# Shaping a nanobody against a DUF1659 protein

The target is a DUF1659 domain-containing protein from Bacillaceae, possibly represented here by a single domain.

Target sequence: MAQTVAAATSLRIYFETGMNEKGDPIYKSKTLSNVKNSATADQLHQAAQAFGSLSEHPVNSVQRNDTFDVIA

Starting nanobody (VHH): QVQLVETGGGLVQTGGSLRLSCKASGRTSDIDLIGWFRQAPGKERDFVAKIDLEDPSITYADSVKGRFTISRDNASNMVYLLMNNLKPEDTAVYYCAAVLVFRDDYGNPVAYTYWGQGTQVTVSS

Co-folded model of the target and the binder:
């Protein structure tokens, strides 16, 4: 029977830094890797706010990215 | 659990130069990002420049590009801001600031922001 097993979790923080010639937003990001899959949304939000406080641009969005291995 | 101490502020004439220094002490190996902000009287604190240590890059505010240079001496835990071609609008209290990333007992990252006490830069006409 195949299983999915948590392998990696990361936090990615996006900052909107401007617009291109077509008027679409341009983003830059900061990534924190090696996040435990047990991390709560409050913990991730707190970490993002610390980086936001030192950013030239406001935080646009905060994403949690999870990777799972599929094994048999 | 990092202390940041700024030095090098002072009075300078328009067109002059100053170099600010930020000495970091304590848990300096946990610093993820460090940089400079400034606050003029009656204004909000503005970003000046930063160094991302984890994903090495340097960022400047548009208002200081080409005039200011941020640098770091890893051996001494010093971060510098070389300010050339100073203008009266650069007058402000300049703060060193850092984000530290720790791991809690469960291995999760916790990030905190630390600020120095500030150093006054005054640019006279």
């Amino acid at each position: 029977m195949a299983q999915t097993v948590a392998a990696a979790t990361s936090l990615r923080i996006y900052f909107e830094t401007g617009m291109n010639e077509k008027g679409d937003p341009i983003y830059k990001s900061k990534t924190l890797s090696n996040v435990k899959n047990s991390a709560t949304a409050d913990q991730l939000h707190q970490a993002a706010q610390a980086f936001g406080s030192l950013s030239e641009h406001p935080v646009n969005s905060v994403q949690r990215n999870d990777t799972f291995d599929v094994i048999a | 659990q990092v202390q940041l101490v700024e030095t090098g502020g002072g009075l300078v004439q328009t067109g002059g130069s100053l170099r600010l220094s930020c000495k970091a002490s304590g848990r300096t190996s946990d610093i993820d990002l460090i940089g400079w902000f400034r606050q003029a009287p009656g204004k909000e604190r503005d970003f000046v420049a930063k160094i991302d240590l984890e994903d090495p890059s340097i960022t400047y505010a548009d208002s200081v590009k080409g005039r200011f240079t941020i640098s770091r001496d890893n051996a001494s835990n010093m971060v510098y801001l070389l300010m050339n071609n100073l203008k009266p609008e650069d007058t402000a209290v300049y703060y060193c600031a850092a984000v530290l990333v720790f791991r809690d007992d469960y291995g999760n990252p916790v990030a905190y922001t630390y600020w120095g006490q500030g150093t006054q830069v005054t640019v006279s006409s």

The site centres on a largely hydrophobic helical face, including target A47, A50, F51 and L54, bordered by strands and loops carrying K30, L32, N34, V35 and K36. Numbering is sequential along each chain and follows no antibody scheme. Every structure and outcome here is computed, and none has been measured. Each round alters the current lead, the best nanobody so far.

## Round 1: Y112E

The replacement Y112E, in CDR3, is predicted to be damaging. The tyrosine only grazes target A50, yet with glutamate the complex cannot be modelled reliably. So light a contact does not explain the loss, and the starting design remains the current lead.

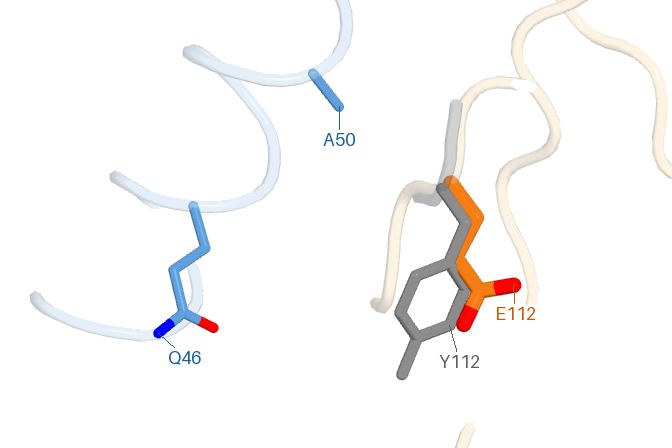
Y112E beside target Q46 and A50, with the old side chain gray, the new one orange and target residues blue. Only one of the repeated predictions is pictured each time, with dashes for its possible hydrogen bonds; the discussion ignores those that don't recur across predictions.

## Round 2: R103S

With R103S in CDR3, predicted affinity falls. The arginine hydrogen-bonds to the backbone of target S33 and N34, while the variant has no dependable pose. Serine is probably too short to reach that loop, and arginine stays.

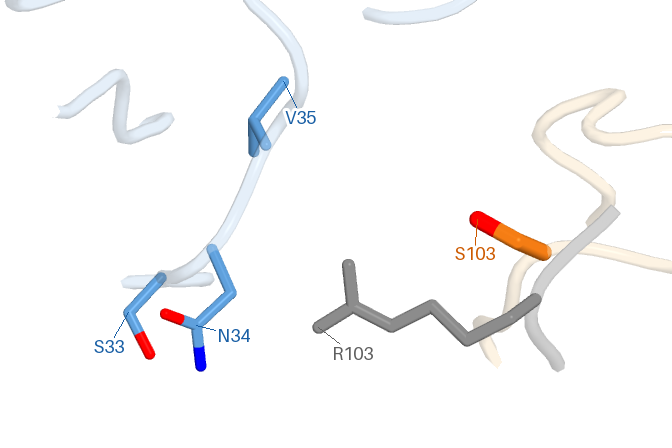
R103S, overlaid on the earlier pose, near target S33, N34 and V35.

## Round 3: L33T

L33T, in CDR1, is predicted to be advantageous. Leucine rests against target F51 and L54, whereas threonine keeps only the L54 contact. A smaller side chain may fit more comfortably here, although the contacts alone do not explain the gain. T33 joins the current lead.

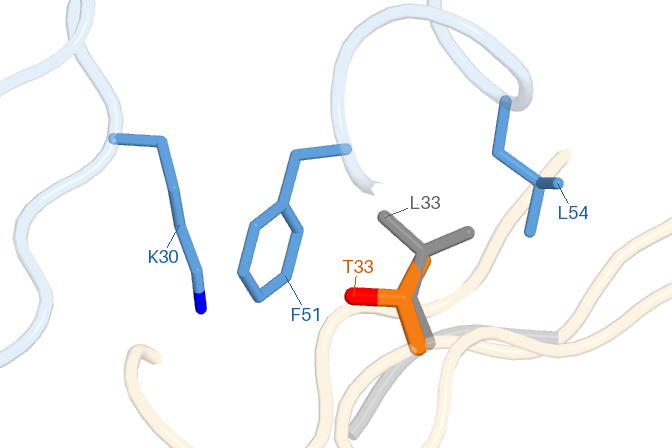
L33T with target K30, F51 and L54.

## Round 4: G107D

Predicted affinity falls steeply with G107D in CDR3. The glycine lies lightly against target N34 and K36, and aspartate leaves the binding pose unresolved. The loop may rely on glycine's flexibility or small size, so G107 is kept.

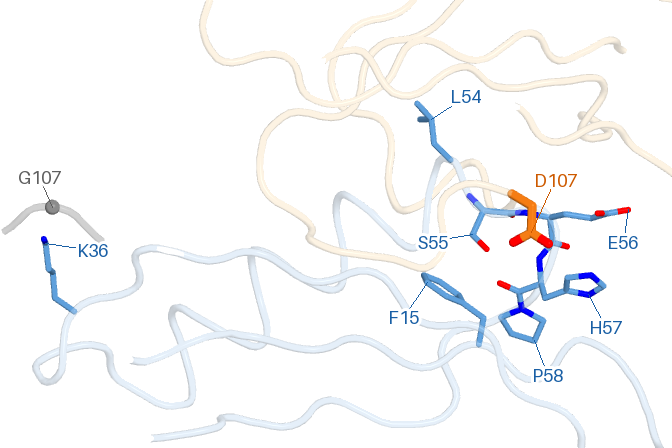
G107D, overlaid on the earlier pose, with target residues including K36, L54 and E56.

## Round 5: A97F

A97F, at the base of CDR3, is predicted to be severely damaging. Alanine sits against target L54, as do binder T33, F37 and V99. No convincing complex forms with phenylalanine, whose ring probably overfills this shared space. Alanine is retained.

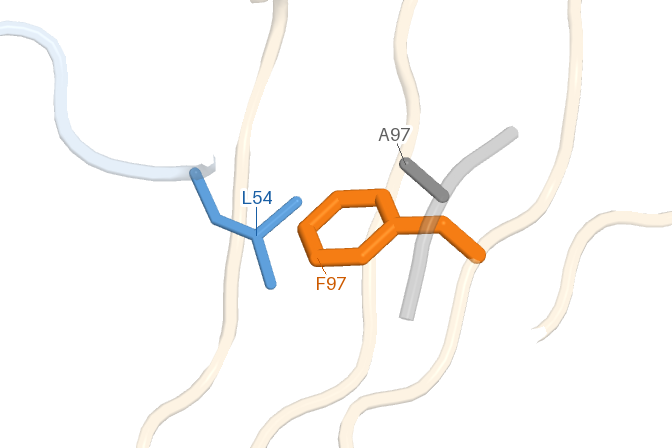
A97F next to target L54.

## Round 6: T33R, V101F and R103G

Combining T33R, V101F and R103G makes predicted affinity fall sharply. In the current lead, T33 contacts target L54, V101 meets target L32 and F51, and R103 bonds to the target loop. The variant has no reliable pose. Crowding and lost hydrogen bonds are both plausible, but cannot be separated, and all three replacements are dropped.

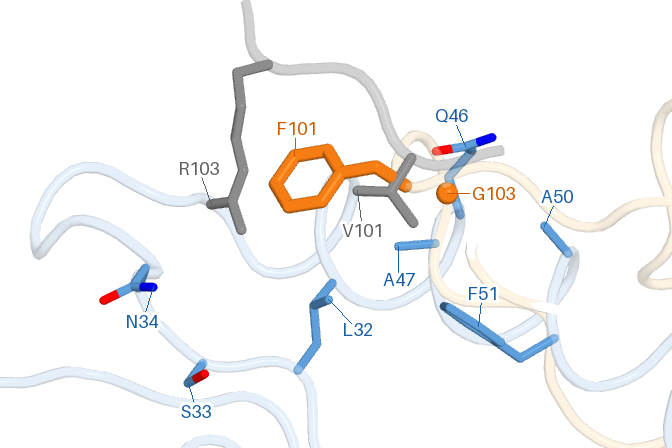
V101F and R103G, overlaid on the earlier pose, with target residues including L32, S33, N34 and F51.

## Round 7: T33Y, D55Y and V110N

Together, T33Y, D55Y and V110N are predicted to be highly damaging. Beforehand, T33 lies against target L54, while D55 in CDR2 and V110 in CDR3 just brush target K30 and Q46, respectively. Afterwards the nanobody cannot be placed with confidence. Bulk at position 33 is one suspect, unproven in a mixed set. None is kept.

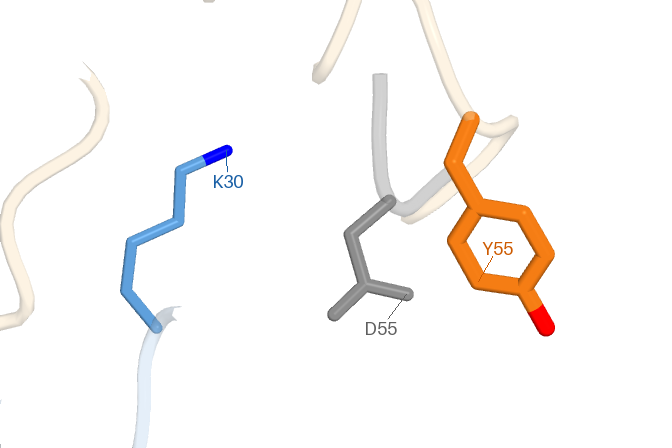
D55Y, overlaid on the earlier pose, beside target K30.

## Round 8: P56G

Predicted affinity rises with P56G in CDR2. Neither residue makes a lasting target contact, and binder D52 even loses some packing against target K30. The contacts do not account for the gain, though glycine may let the loop settle in a way proline forbids. The current lead now carries L33T and P56G.

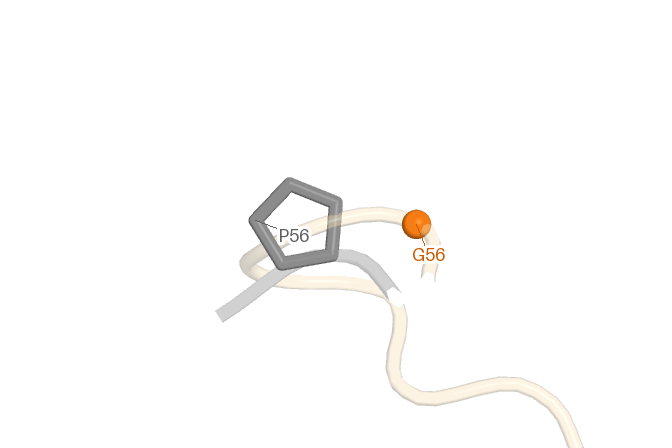
P56G, with no target residue close enough to be drawn.

## Round 9: P109L

P109L, in CDR3, is predicted to be damaging. Leucine meets target L32 and V35 just as proline does, but the surrounding hydrogen bonds change. Binder Y106 gains one to target K36, while binder R103, D104 and N108 lose theirs to target S33, Q43 and K36, respectively. Proline may brace this version of the loop, and it stays for the next round.

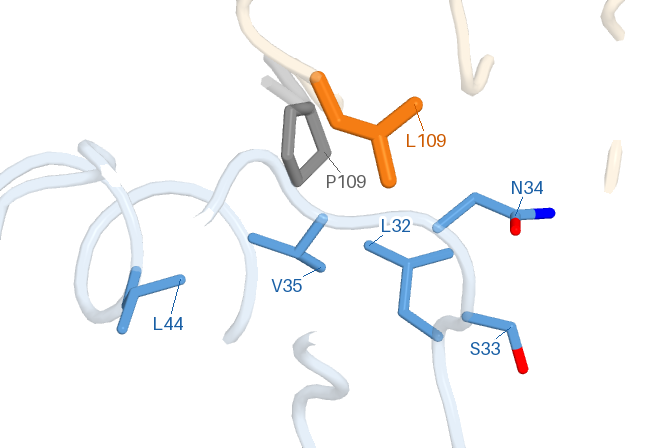
P109L among target L32, V35 and neighbouring residues.

## Round 10: R103Y

On introducing R103Y, predicted affinity falls markedly. Arginine lies along target N34 and bonds to the backbone there and at S33, whereas tyrosine yields no trustworthy pose. The ring apparently cannot take over that role in this loop context. The current lead is unchanged.

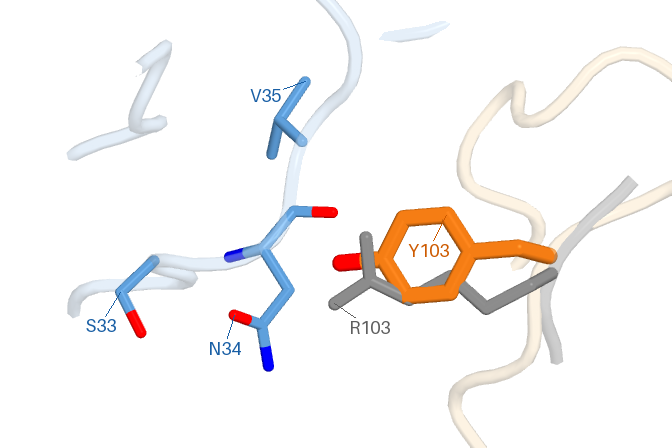
R103Y facing target S33, N34 and V35.

## Round 11: G107D

G107D, now alongside G56, is again predicted to be damaging, though less severely. This time aspartate settles against target K36, which glycine only skims. Even a neighbouring opposite charge seems not to repay the loss of glycine, which is retained.

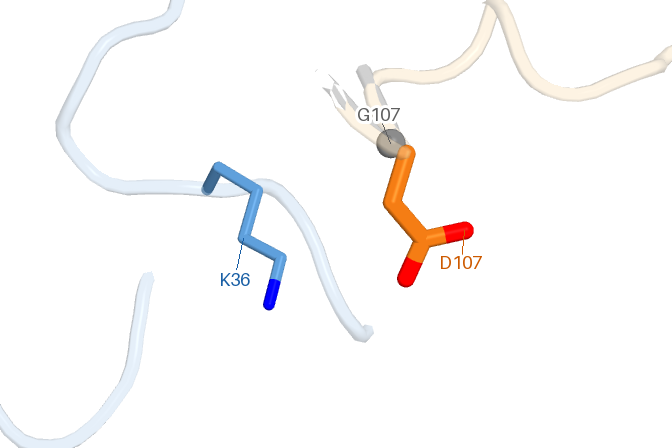
G107D beside target K36.

## Round 12: Y112E

Y112E on the current lead once more makes predicted affinity fall. Both side chains only graze target A50. Binder V101 and A111 gain contacts with target L32 and F51, respectively, but the hydrogen bonds from binder R103 to target S33 and binder D104 to target Q43 disappear. Position 112 seems to act indirectly, through loop shape. The replacement is set aside.

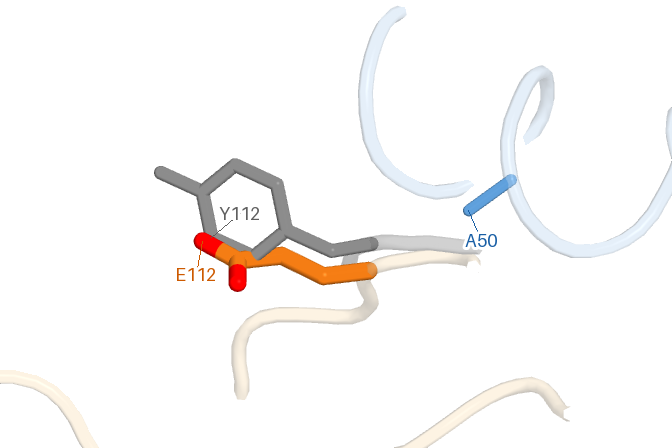
Y112E near target A50.

## Round 13: E54Y, V99I and R103K

The set E54Y, V99I and R103K is predicted to be strongly damaging. It removes the salt bridge from binder E54 to target K30, enlarges the valine lying against target A50, F51 and L54, and swaps the arginine bonded to the target loop. No credible pose results. Any of the three could be responsible, and none carries forward.

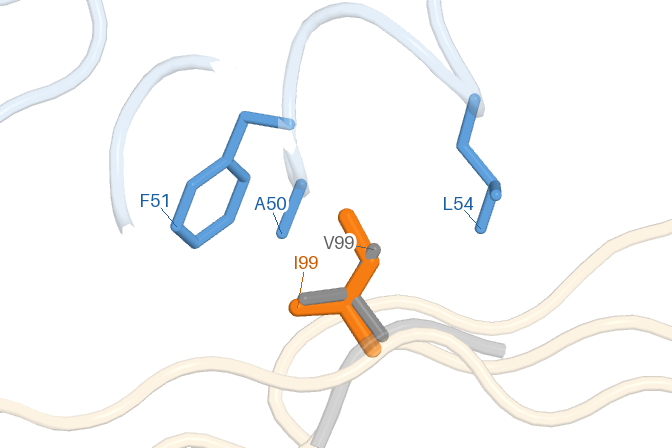
V99I against target A50, F51 and L54.

## Round 14: G107Y

A large fall in predicted affinity follows G107Y. Glycine's slight contacts with target N34 and K36 give way to an uncertain pose. As both aspartate and tyrosine fare poorly, this position probably needs glycine's compactness or backbone freedom. G107 remains.

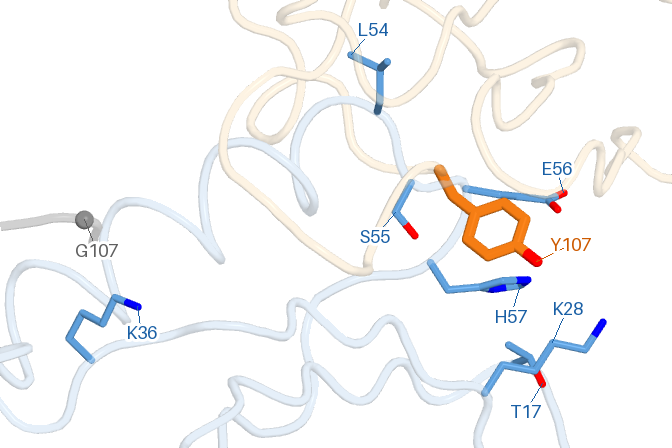
G107Y, overlaid on the earlier pose, with target residues including K28, K36 and E56.

## Round 15: A111W

A111W, in CDR3, is predicted to be very damaging. Alanine nestles against target A47 while its backbone hydrogen-bonds to target Q46. Tryptophan gives no well-defined complex, probably because so close an approach to the helix leaves no room for it. Alanine stays.

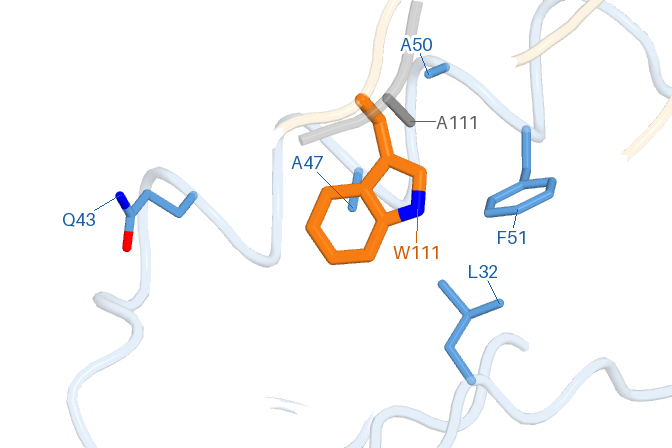
A111W with target Q43, A47, F51 and nearby residues.

## Round 16: R103Y, P109L and Y112E

When R103Y, P109L and Y112E are made together, predicted affinity rises. Y103 trades arginine's bonds at target S33 and N34 for a backbone hydrogen bond and packing at target K36. L109 only brushes target V35, Q43 and L44, where proline pressed against L32 and V35, and position 112 still grazes target A50.

Binder N108 leaves target K36 and hydrogen-bonds to target Q43, which binder D104 releases, while binder V101 gains contact with target L32. Each replacement alone is predicted to be damaging on this same lead, so the benefit belongs to the combination, probably through a rearranged CDR3. All three enter the current lead.

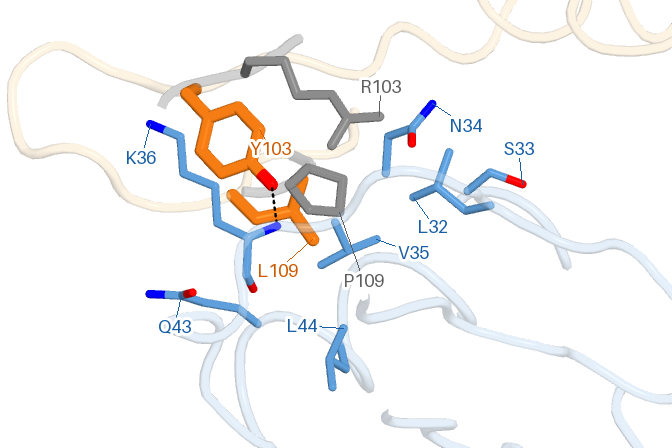
R103Y and P109L with target residues including N34, V35, K36 and Q43.

## Round 17: E54D, L109F and T113Y

E54D, L109F and T113Y are jointly predicted to be damaging. F109 makes broad contact with target V35, A39, Q43, L44 and A47, well beyond leucine's light touch. However, the shorter D54 loses the salt bridge to target K30, and Y113 exchanges threonine's hydrogen bonds to target A50 and S53 for packing against S53 and L54.

Binder K50 also loses its bond to the backbone of target L54, and binder V101 parts from target L32. The added packing apparently fails to offset these losses, though no single replacement can be blamed. The set is discarded.

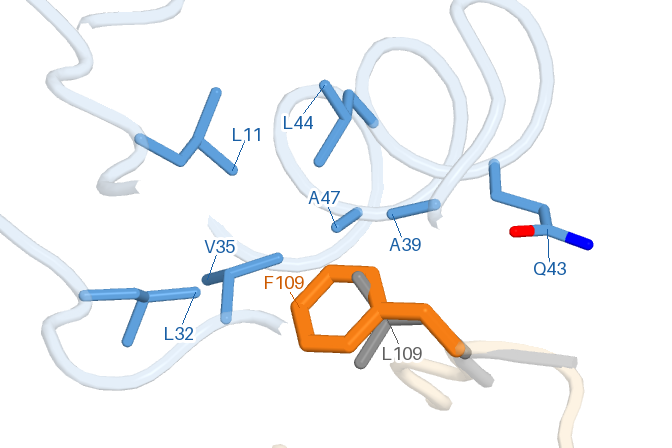
L109F among target residues including V35, Q43, L44 and A47.

## Round 18: V101S

With V101S in CDR3, predicted affinity falls substantially. Valine fits against target L32 and F51, which serine scarcely reaches. A small polar side chain probably leaves this hydrophobic patch poorly covered, so valine is kept.

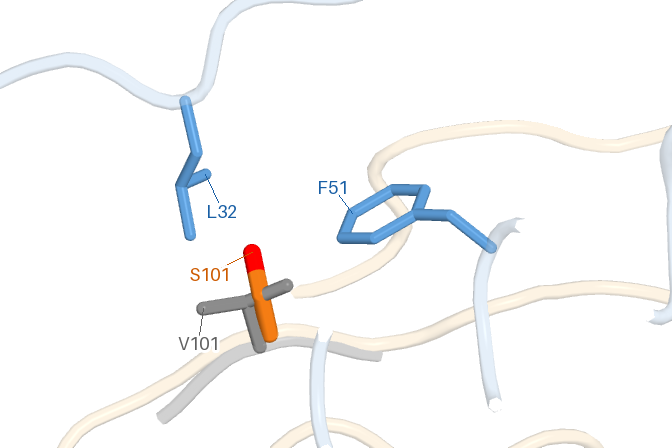
V101S beside target L32 and F51.

## The resulting nanobody

The best design overall comes from round 16 and carries L33T, P56G, R103Y, P109L and Y112E. Its predicted affinity is far above that of the start, although the modelled interface is only moderately confident.

Final sequence: QVQLVETGGGLVQTGGSLRLSCKASGRTSDIDTIGWFRQAPGKERDFVAKIDLEDGSITYADSVKGRFTISRDNASNMVYLLMNNLKPEDTAVYYCAAVLVFYDDYGNLVAETYWGQGTQVTVSS

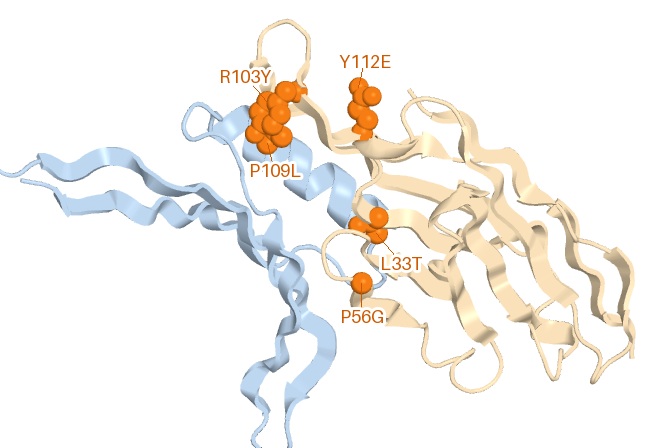
The final complex, with the target pale blue, the binder pale orange and side chains that differ from the start as orange spheres.

## What this target wants from a binder

The predictions favor compact side chains over the target's hydrophobic face: binder T33, A97 and V99 join framework F37 around target L54, V101 covers target L32 and F51, and A111 meets target A47. They disfavor large aromatics at binder positions 97 and 111, and serine at 101.

Around the rim, the favored model uses charge and hydrogen bonds. Acidic binder D32, D52 and E54 pair with target K30, binder T113 bonds to target A50 and S53, and binder K50 bonds to the backbone of target L54. These look worth preserving, though none is tested alone.

In the binder's loops, the predictions favor glycine at 56 and 107. They support Y103, L109 and E112 as a group, with Y103 at target K36 and binder N108 at target Q43, and argue against making any of those three replacements on its own.